User: I want to learn what makes a binder better against this target, a PPC domain-containing protein. These are the two starting sequences.
Target: MNMEAISGQFQCYPLRLHPGQEIYSSLLKFVRSNHLTSAFILTCVGSVTKAHLRMTNTEATKHYEGHFEIVSLVGTLSGGEKGHLHICLSNERGEVIGGHVMGDLIVYTTAEVMIGSCKISLSPDQWIQKQDMTN
Starting binder: GLSFDEQLEQLAALLDQYMADNATPDDPPNDPKNNPKARARVRRLAERALRVVDALARQGIDVTVIFPNQNTGERSEFRLRD
How does the starting design sit?

Advisor: Every structure here is modelled, and every change in binding is a prediction, not a measurement. The binder uses two helices, a loop and a strand. Its strand, from Asp62 to Pro68, runs beside the target's strand around Gly8 to Tyr13, and the two share backbone hydrogen bonds. Along it, the binder's Val63, Val65, Ile66 and Pro68 touch the target's Phe10, Cys12, Tyr13 and Phe30. From the helices, the binder's Leu15 and Leu45 cover a greasy patch that includes the target's Met114, while Val52, Val53 and Leu56 reach Leu42 or Phe10. The rim is more polar: the binder's Arg41 pairs with Glu112, Arg44 with Glu69, and the loop residue Asp27 with His18. This design is the first current lead.

User: Let's begin in the loop between the helices. What does P29E do?

Advisor: The binder's Pro29 has no lasting contact with the target, so this replacement puts a negative charge beside the interface, not in it. It ranks far worse than the current lead, which stays unchanged. Glu29 doesn't touch the target either. Nearby, the binder's Met19 loses its backbone hydrogen bond to Arg16 and Asp26 comes away from Pro19, while Asn30 moves against Arg16. These small shifts don't clearly explain so large a drop.

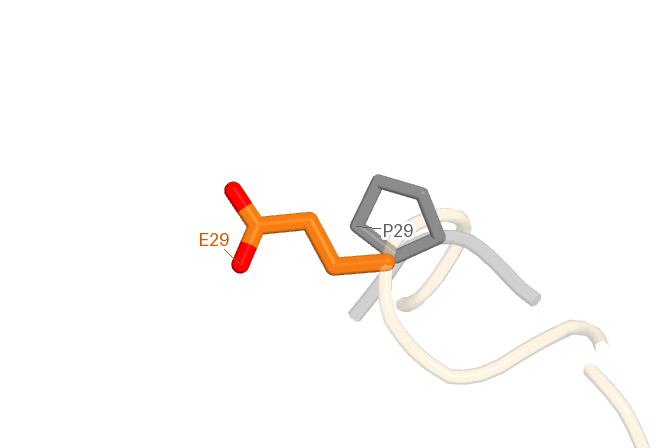
Close-up of P29E, with the old side chain in gray and the new one in orange; target residues would be blue, but none is close enough to be drawn. Throughout, dashed lines are the polar contacts of just the one model drawn; the text follows the consensus of the predictions, so the two can differ.

User: And N35D, further along the same loop?

Advisor: Asn35 also has no lasting contact with the target. The replacement keeps the size almost the same and adds a negative charge. By the model, it is about as likely to bind as the current lead, so nothing is carried forward. Asp35 still makes no contact. The binder's Asp27 gains a salt bridge with the target's Arg16, and Leu45 loses its touch on Val113. The likely reason for the flat result is that position 35 is simply too far from the target to matter much.

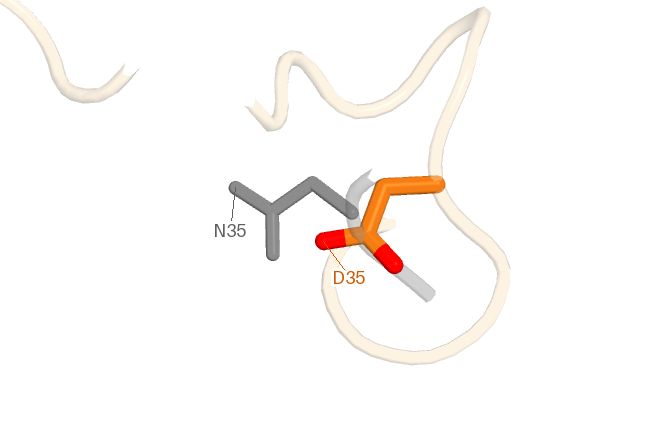
Close-up of N35D, where no target residue is close enough to be drawn.

User: Now a double replacement, D26A+V53L, one in the loop and one on the second helix.

Advisor: In the current lead, the binder's Asp26 rests on Pro19 of the target, and Val53 sits against Phe10. With both replacements in place, predicted affinity is higher, and D26A+V53L becomes the current lead. Ala26 now only grazes Pro19. Leu53 keeps Phe10 and adds Cys12 and Leu42. A larger greasy side chain among greasy neighbours probably helps, but the two replacements come together, so neither can be given the credit alone.

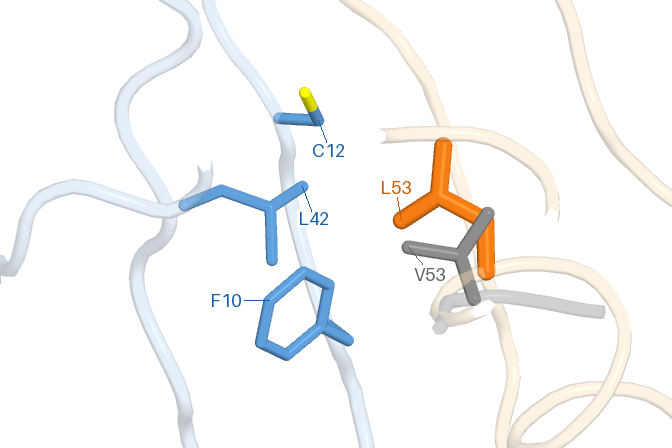
Close-up of V53L, with the target's Phe10, Cys12 and Leu42.

User: On the first helix, what about L15Y?

Advisor: The binder's Leu15 presses against the target's Pro14 and Met114. Tyrosine is bulkier, aromatic and carries a hydroxyl group. This one ranks far worse, and the current lead holds. Tyr15 still touches Pro14 and Met114, so the direct contacts look intact. Around it, though, the binder's Arg41 loses its salt bridge with Glu112, and Asp27 no longer packs against His18. A plausible reading is that the ring is too big for a space that leucine fills well.

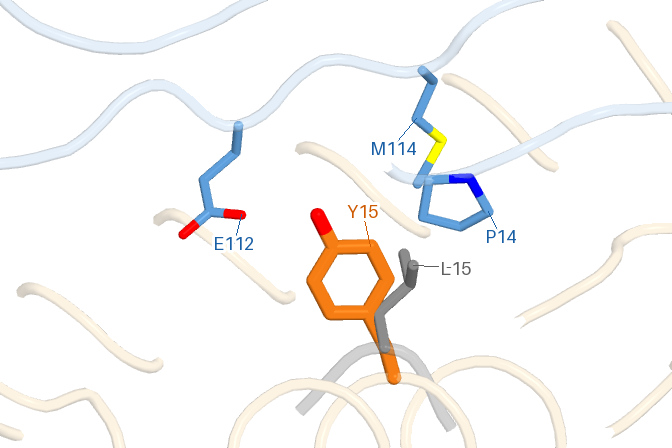
Close-up of L15Y, with the target's Pro14, Glu112 and Met114.

User: Would L15F separate the ring from the hydroxyl?

Advisor: It does. The starting point is the same Leu15 on Pro14 and Met114, and phenylalanine brings the ring without the polar group. By the model, the result is again much less likely to bind, so Leu15 stays. Phe15 touches the same two target residues, and here Arg41 keeps its salt bridge. That suggests the trouble with tyrosine isn't only its hydroxyl or the lost salt bridge; the size of the ring is the likelier common cause.

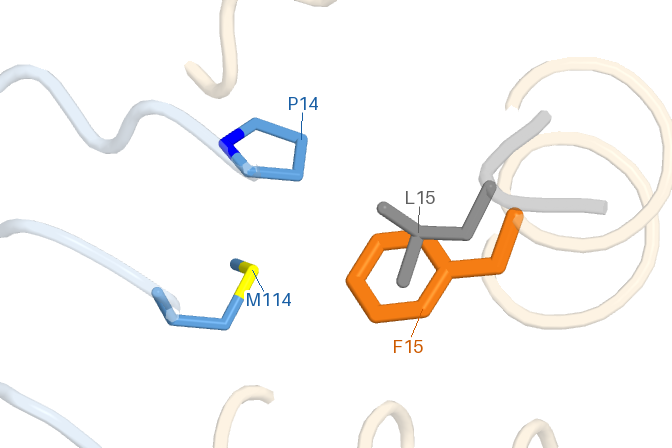
Close-up of L15F, with the target's Pro14 and Met114.

User: One turn along that helix is Tyr18. What happens with Y18M?

Advisor: The side chain of the binder's Tyr18 makes a hydrogen bond to the backbone of Pro14 and also packs against that proline. Methionine is greasy and flexible but can't make the same hydrogen bond. The replacement ranks level with the current lead, so it isn't adopted. Met18 still covers Pro14, and the binder's Val65 now leans on Pro14 too. It seems that greasy cover of the proline is enough here, and that the hydrogen bond adds little in the model.

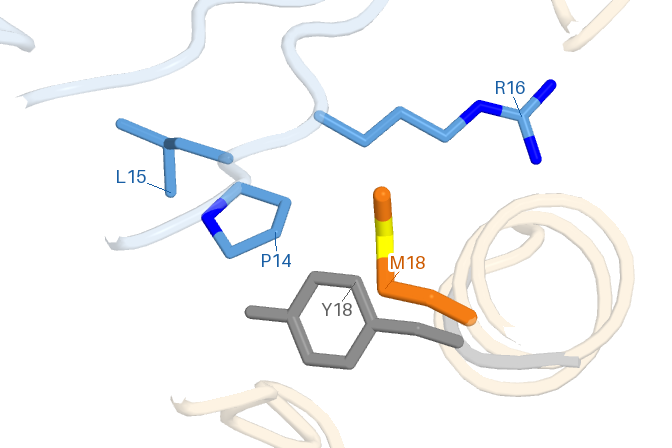
Close-up of Y18M, with the target's Pro14, Leu15 and Arg16.

User: What about a charge in the middle of the second helix, L45R?

Advisor: The binder's Leu45 is one of the busiest residues, lying against Thr43, Cys44, Val45, Glu112 and Met114 of the target. With arginine there, predicted affinity is much lower, and the current lead is kept. Arg45 holds on to Val45 alone. The binder's Arg41 also loses its salt bridge with Glu112, and Arg48 loses Thr43. The likely reason is that a long, positively charged side chain is a poor substitute for a greasy one on this largely nonpolar patch.

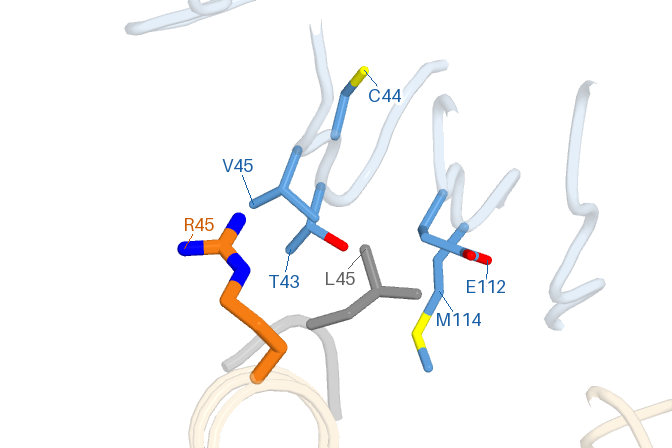
Close-up of L45R, with the target's Thr43, Cys44, Val45, Glu112 and Met114.

User: Next is a pair, D27S+V65T.

Advisor: In the current lead, the binder's Asp27 has a salt bridge with Arg16, a hydrogen bond to His18, and packing against His18 and Thr110. Val65, on the strand, covers Cys12. The pair ranks far worse, so neither replacement is kept. Ser27 keeps only its packing on His18, while Thr65 touches Cys12 and Pro14. One replacement removes a charge and the other adds polarity to a greasy spot. Since they arrive together, the model can't say which does the damage.

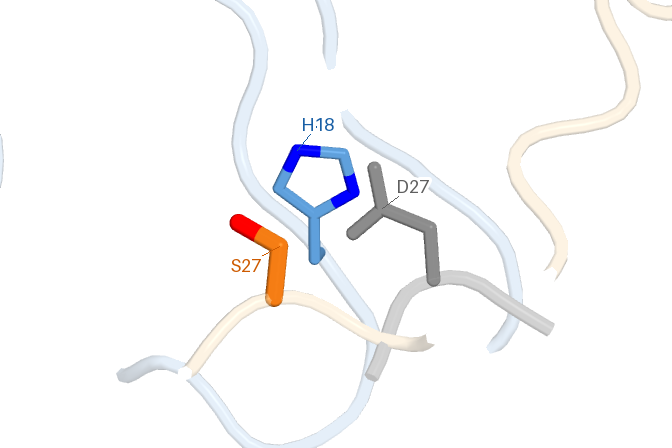
Close-up of D27S, with the old binder laid onto the new pose and the target's His18.

User: Back to position 15, this time with a charge: L15R.

Advisor: Leu15 is still the greasy contact for Pro14 and Met114, and arginine is longer and positively charged. By the model, this version is far less likely to bind, and the current lead stands. The prediction doesn't settle on a trustworthy placement for the binder, so there are no new contacts to interpret. The result fits a site that wants a compact, greasy side chain, with charge as well as size now counting against the newcomer.

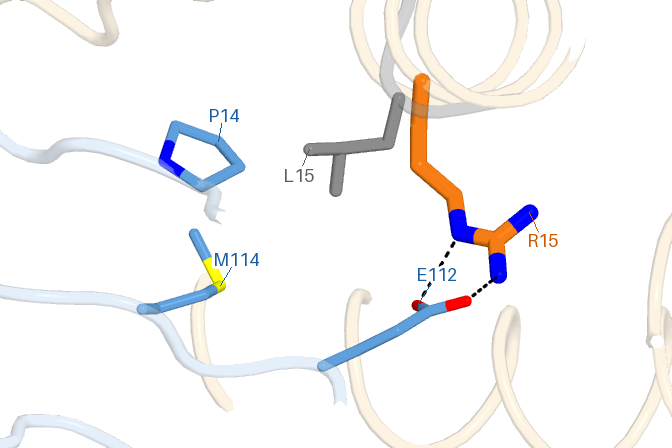
Close-up of L15R, with the target's Pro14, Glu112 and Met114.

User: And P28K+A49M?

Advisor: The binder's Pro28 sits on Thr109 from the loop, and Ala49, on the second helix, is a small contact for Met114. The pair makes both side chains longer and one of them charged. It ranks far worse and isn't carried forward. Once more the model gives no dependable pose, so the new contacts can't be read. Methionine may be too large where alanine fits, but the lysine arrives with it, and the blame can't be divided.

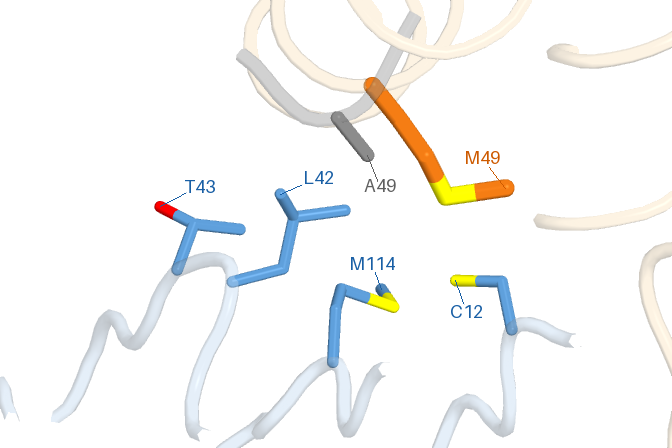
Close-up of A49M, with the target's Cys12, Leu42, Thr43 and Met114.

User: Near the end of the first helix, what does A23V do?

Advisor: The binder's Ala23 only brushes Arg16 and His18, and valine is slightly larger and still greasy. Predicted affinity is essentially unchanged, so the current lead remains. Val23 has no lasting contact of its own. Elsewhere the changes go both ways: Leu15 loses Met114 and Tyr18 loses its hydrogen bond to Pro14, while Leu45 gains Val113 and Val65 gains Pro14. Position 23 appears to be at the edge, where a little extra bulk finds nothing to hold.

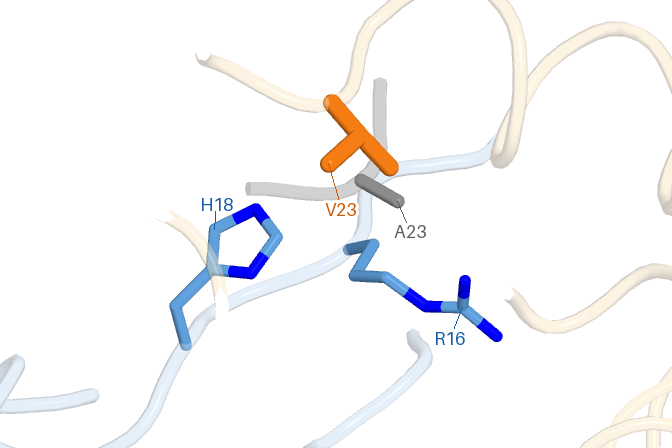
Close-up of A23V, with the target's Arg16 and His18.

User: Let's move to the strand. How does V63Y do?

Advisor: The binder's Val63 packs against Phe10 of the target. Tyrosine might seem attractive there, since it offers a ring to another ring. It ranks worse than the current lead, though not by the widest margins seen so far, and Val63 stays. Tyr63 still meets Phe10, but the binder's Leu53 loses Cys12 and Ile61 loses Gln9. The larger side chain probably crowds its neighbours, so what it brings doesn't repay what they give up.

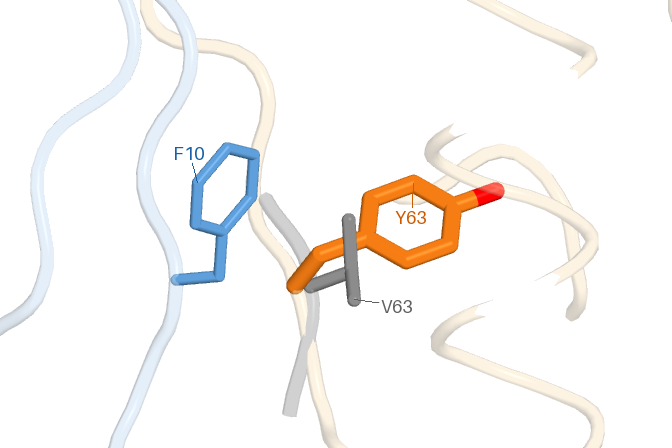
Close-up of V63Y, with the target's Phe10.

User: What about going polar there, along with a change on the helix: V52T+V63N?

Advisor: Val52 of the binder touches Leu42, and Val63 touches Phe10. Both replacements swap a greasy side chain for a polar one. The pair is less likely to bind, by the model, and the current lead is unchanged. Thr52 and Asn63 keep the same partners, but Leu53 again loses Cys12, Ile61 loses Gln9, and Asp62 loses its backbone pairing with Gly8. Polar groups against greasy partners are a likely cost, though the trial doesn't show which replacement matters more.

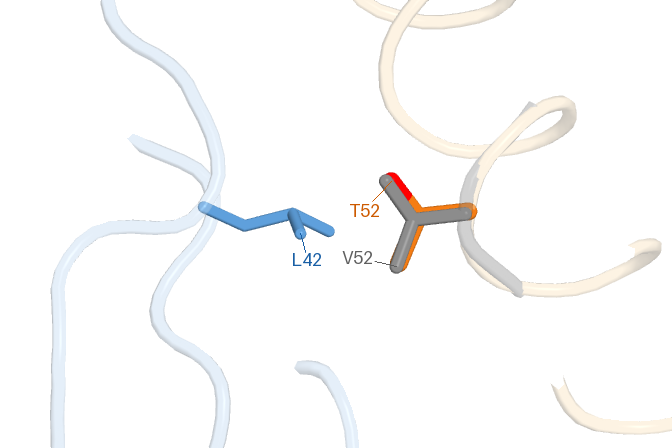
Close-up of V52T, with the target's Leu42.

User: Further along the strand, I66Y?

Advisor: The binder's Ile66 packs on Gln11 and Tyr13 and shares a backbone hydrogen bond with Cys12. The replacement adds an aromatic ring and a hydroxyl group. It ranks worse, so isoleucine is retained. Tyr66 makes the very same contacts, including the backbone hydrogen bond, so the contacts don't explain the loss. Extra bulk may be part of it, but that is only a guess.

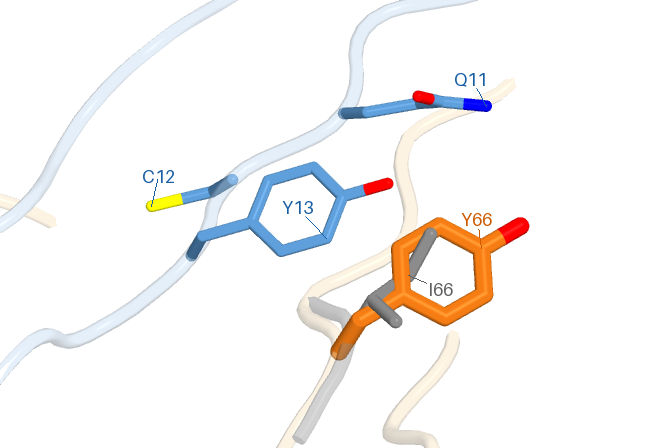
Close-up of I66Y, with the target's Gln11, Cys12 and Tyr13.

User: On the polar rim, what if Arg41 loses its charge, as in R41Q?

Advisor: Arg41 of the binder packs on Val45, hydrogen-bonds to Thr110 and forms a salt bridge with Glu112. Glutamine is shorter and neutral, but still polar. The result is a tie with the current lead, which therefore stays. Gln41 keeps Val45 and swaps the salt bridge for a hydrogen bond to Glu112, while the one to Thr110 goes. A polar link to Glu112 seems to be enough here, with or without the full charge.

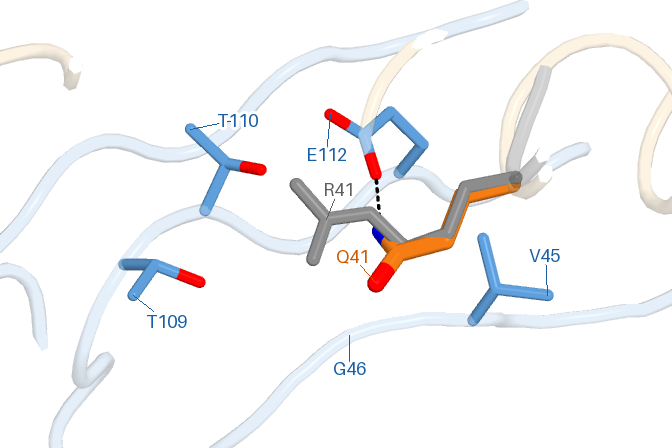
Close-up of R41Q, with the target's Val45, Gly46, Thr109, Thr110 and Glu112.

User: Then A26P+D27A, back in the loop.

Advisor: Ala26 barely reaches Pro19. Asp27 does far more, with its salt bridge to Arg16 and its hydrogen bond and packing on His18, plus Thr110. Even so, the pair ranks about the same as the current lead, and neither replacement is adopted. Pro26 has no lasting contact, and Ala27 just skims His18. So losing Asp27's charge needn't be costly, at least alongside Pro26. That makes it doubtful that the lost charge alone explains the poor showing of D27S+V65T.

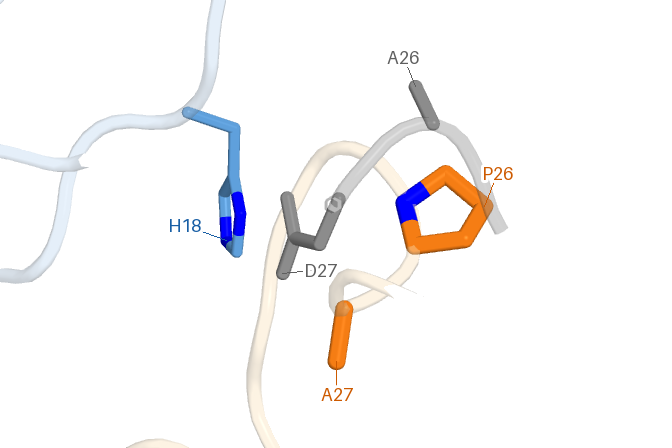
Close-up of D27A and A26P, with the old binder laid onto the new pose and the target's His18.

User: What about N30F, next to the proline from the first trial?

Advisor: The binder's Asn30 has no lasting contact with the target. Phenylalanine replaces a small polar side chain with a large aromatic one. Predicted affinity is higher, and N30F joins D26A+V53L in the current lead. Phe30 of the binder makes only light contact with the target's Arg16. Its ring may offer the arginine more surface than asparagine does, but so faint a contact leaves much of the gain unexplained.

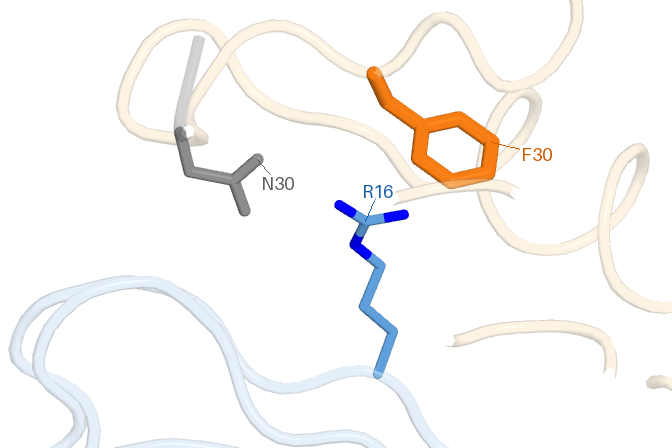
Close-up of N30F, with the old binder laid onto the new pose and the target's Arg16.

User: And at the end of the strand, P68I?

Advisor: Pro68 of the binder packs on Tyr13 and Phe30 of the target. Isoleucine stays greasy but has a longer, more flexible side chain. This version ranks better and becomes the current lead. Ile68 keeps both aromatic partners and adds Asn34. The likely reason is that it covers more of the target while remaining nonpolar.

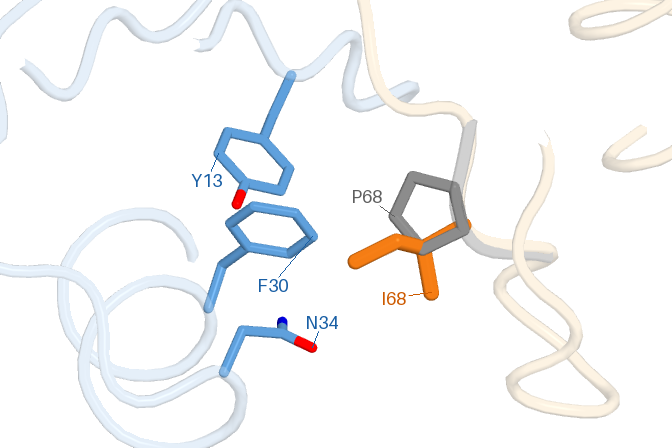
Close-up of P68I, with the target's Tyr13, Phe30 and Asn34.

User: So where does that leave the design?

Advisor: That is the last trial, and this lead is the best design overall. It carries D26A, V53L, N30F and P68I, and it ranks far better than the starting design, by the model.
Final binder: GLSFDEQLEQLAALLDQYMADNATPADPPFDPKNNPKARARVRRLAERALRVLDALARQGIDVTVIFINQNTGERSEFRLRD

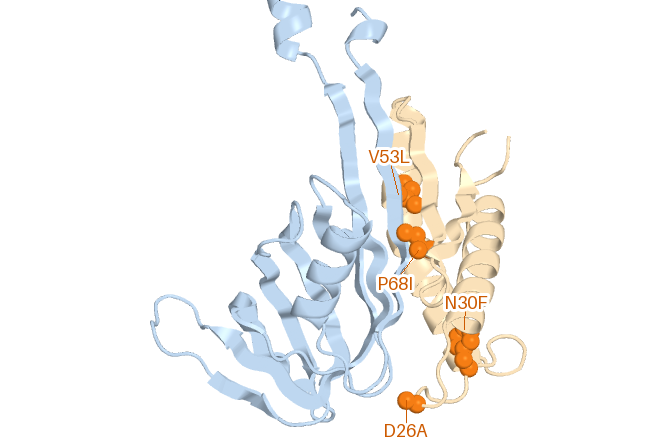
The whole final complex, with the target in pale blue, the binder in pale orange, and the side chains that differ from the start as orange spheres.

User: What does this target want from a binder, then?

Advisor: The predictions favor a greasy core with a forgiving polar rim. On the helices, position 15 wants leucine facing the target's Pro14 and Met114; tyrosine, phenylalanine and arginine all fare far worse there. Position 45 also wants a greasy side chain, and arginine is strongly disfavored. Leucine at 53 is a good choice for reaching Phe10, Cys12 and Leu42, though it was only tried together with D26A.

On the strand, keep the backbone pairing with the target and use compact or branched greasy side chains. Valine at 63 is favored over tyrosine, and probably over asparagine, which was tried only with V52T. Isoleucine suits 66 better than tyrosine, and at 68 it beats proline by reaching Tyr13, Phe30 and Asn34.

The rim allows more freedom. Position 18 accepts tyrosine or methionine over Pro14, and 41 accepts arginine or glutamine near Glu112. Asp27 looks dispensable, given the A26P+D27A result. In the loop, phenylalanine at 30 is favored, while glutamate at 29 is best avoided, for reasons the contacts don't reveal.

Be wary, too, of P28K+A49M and D27S+V65T: both pairs do very badly, but the culprit within each is unknown. Above all, the predictions warn against putting charge or excess bulk into the greasy core, even when the new side chain still appears to touch the right residues.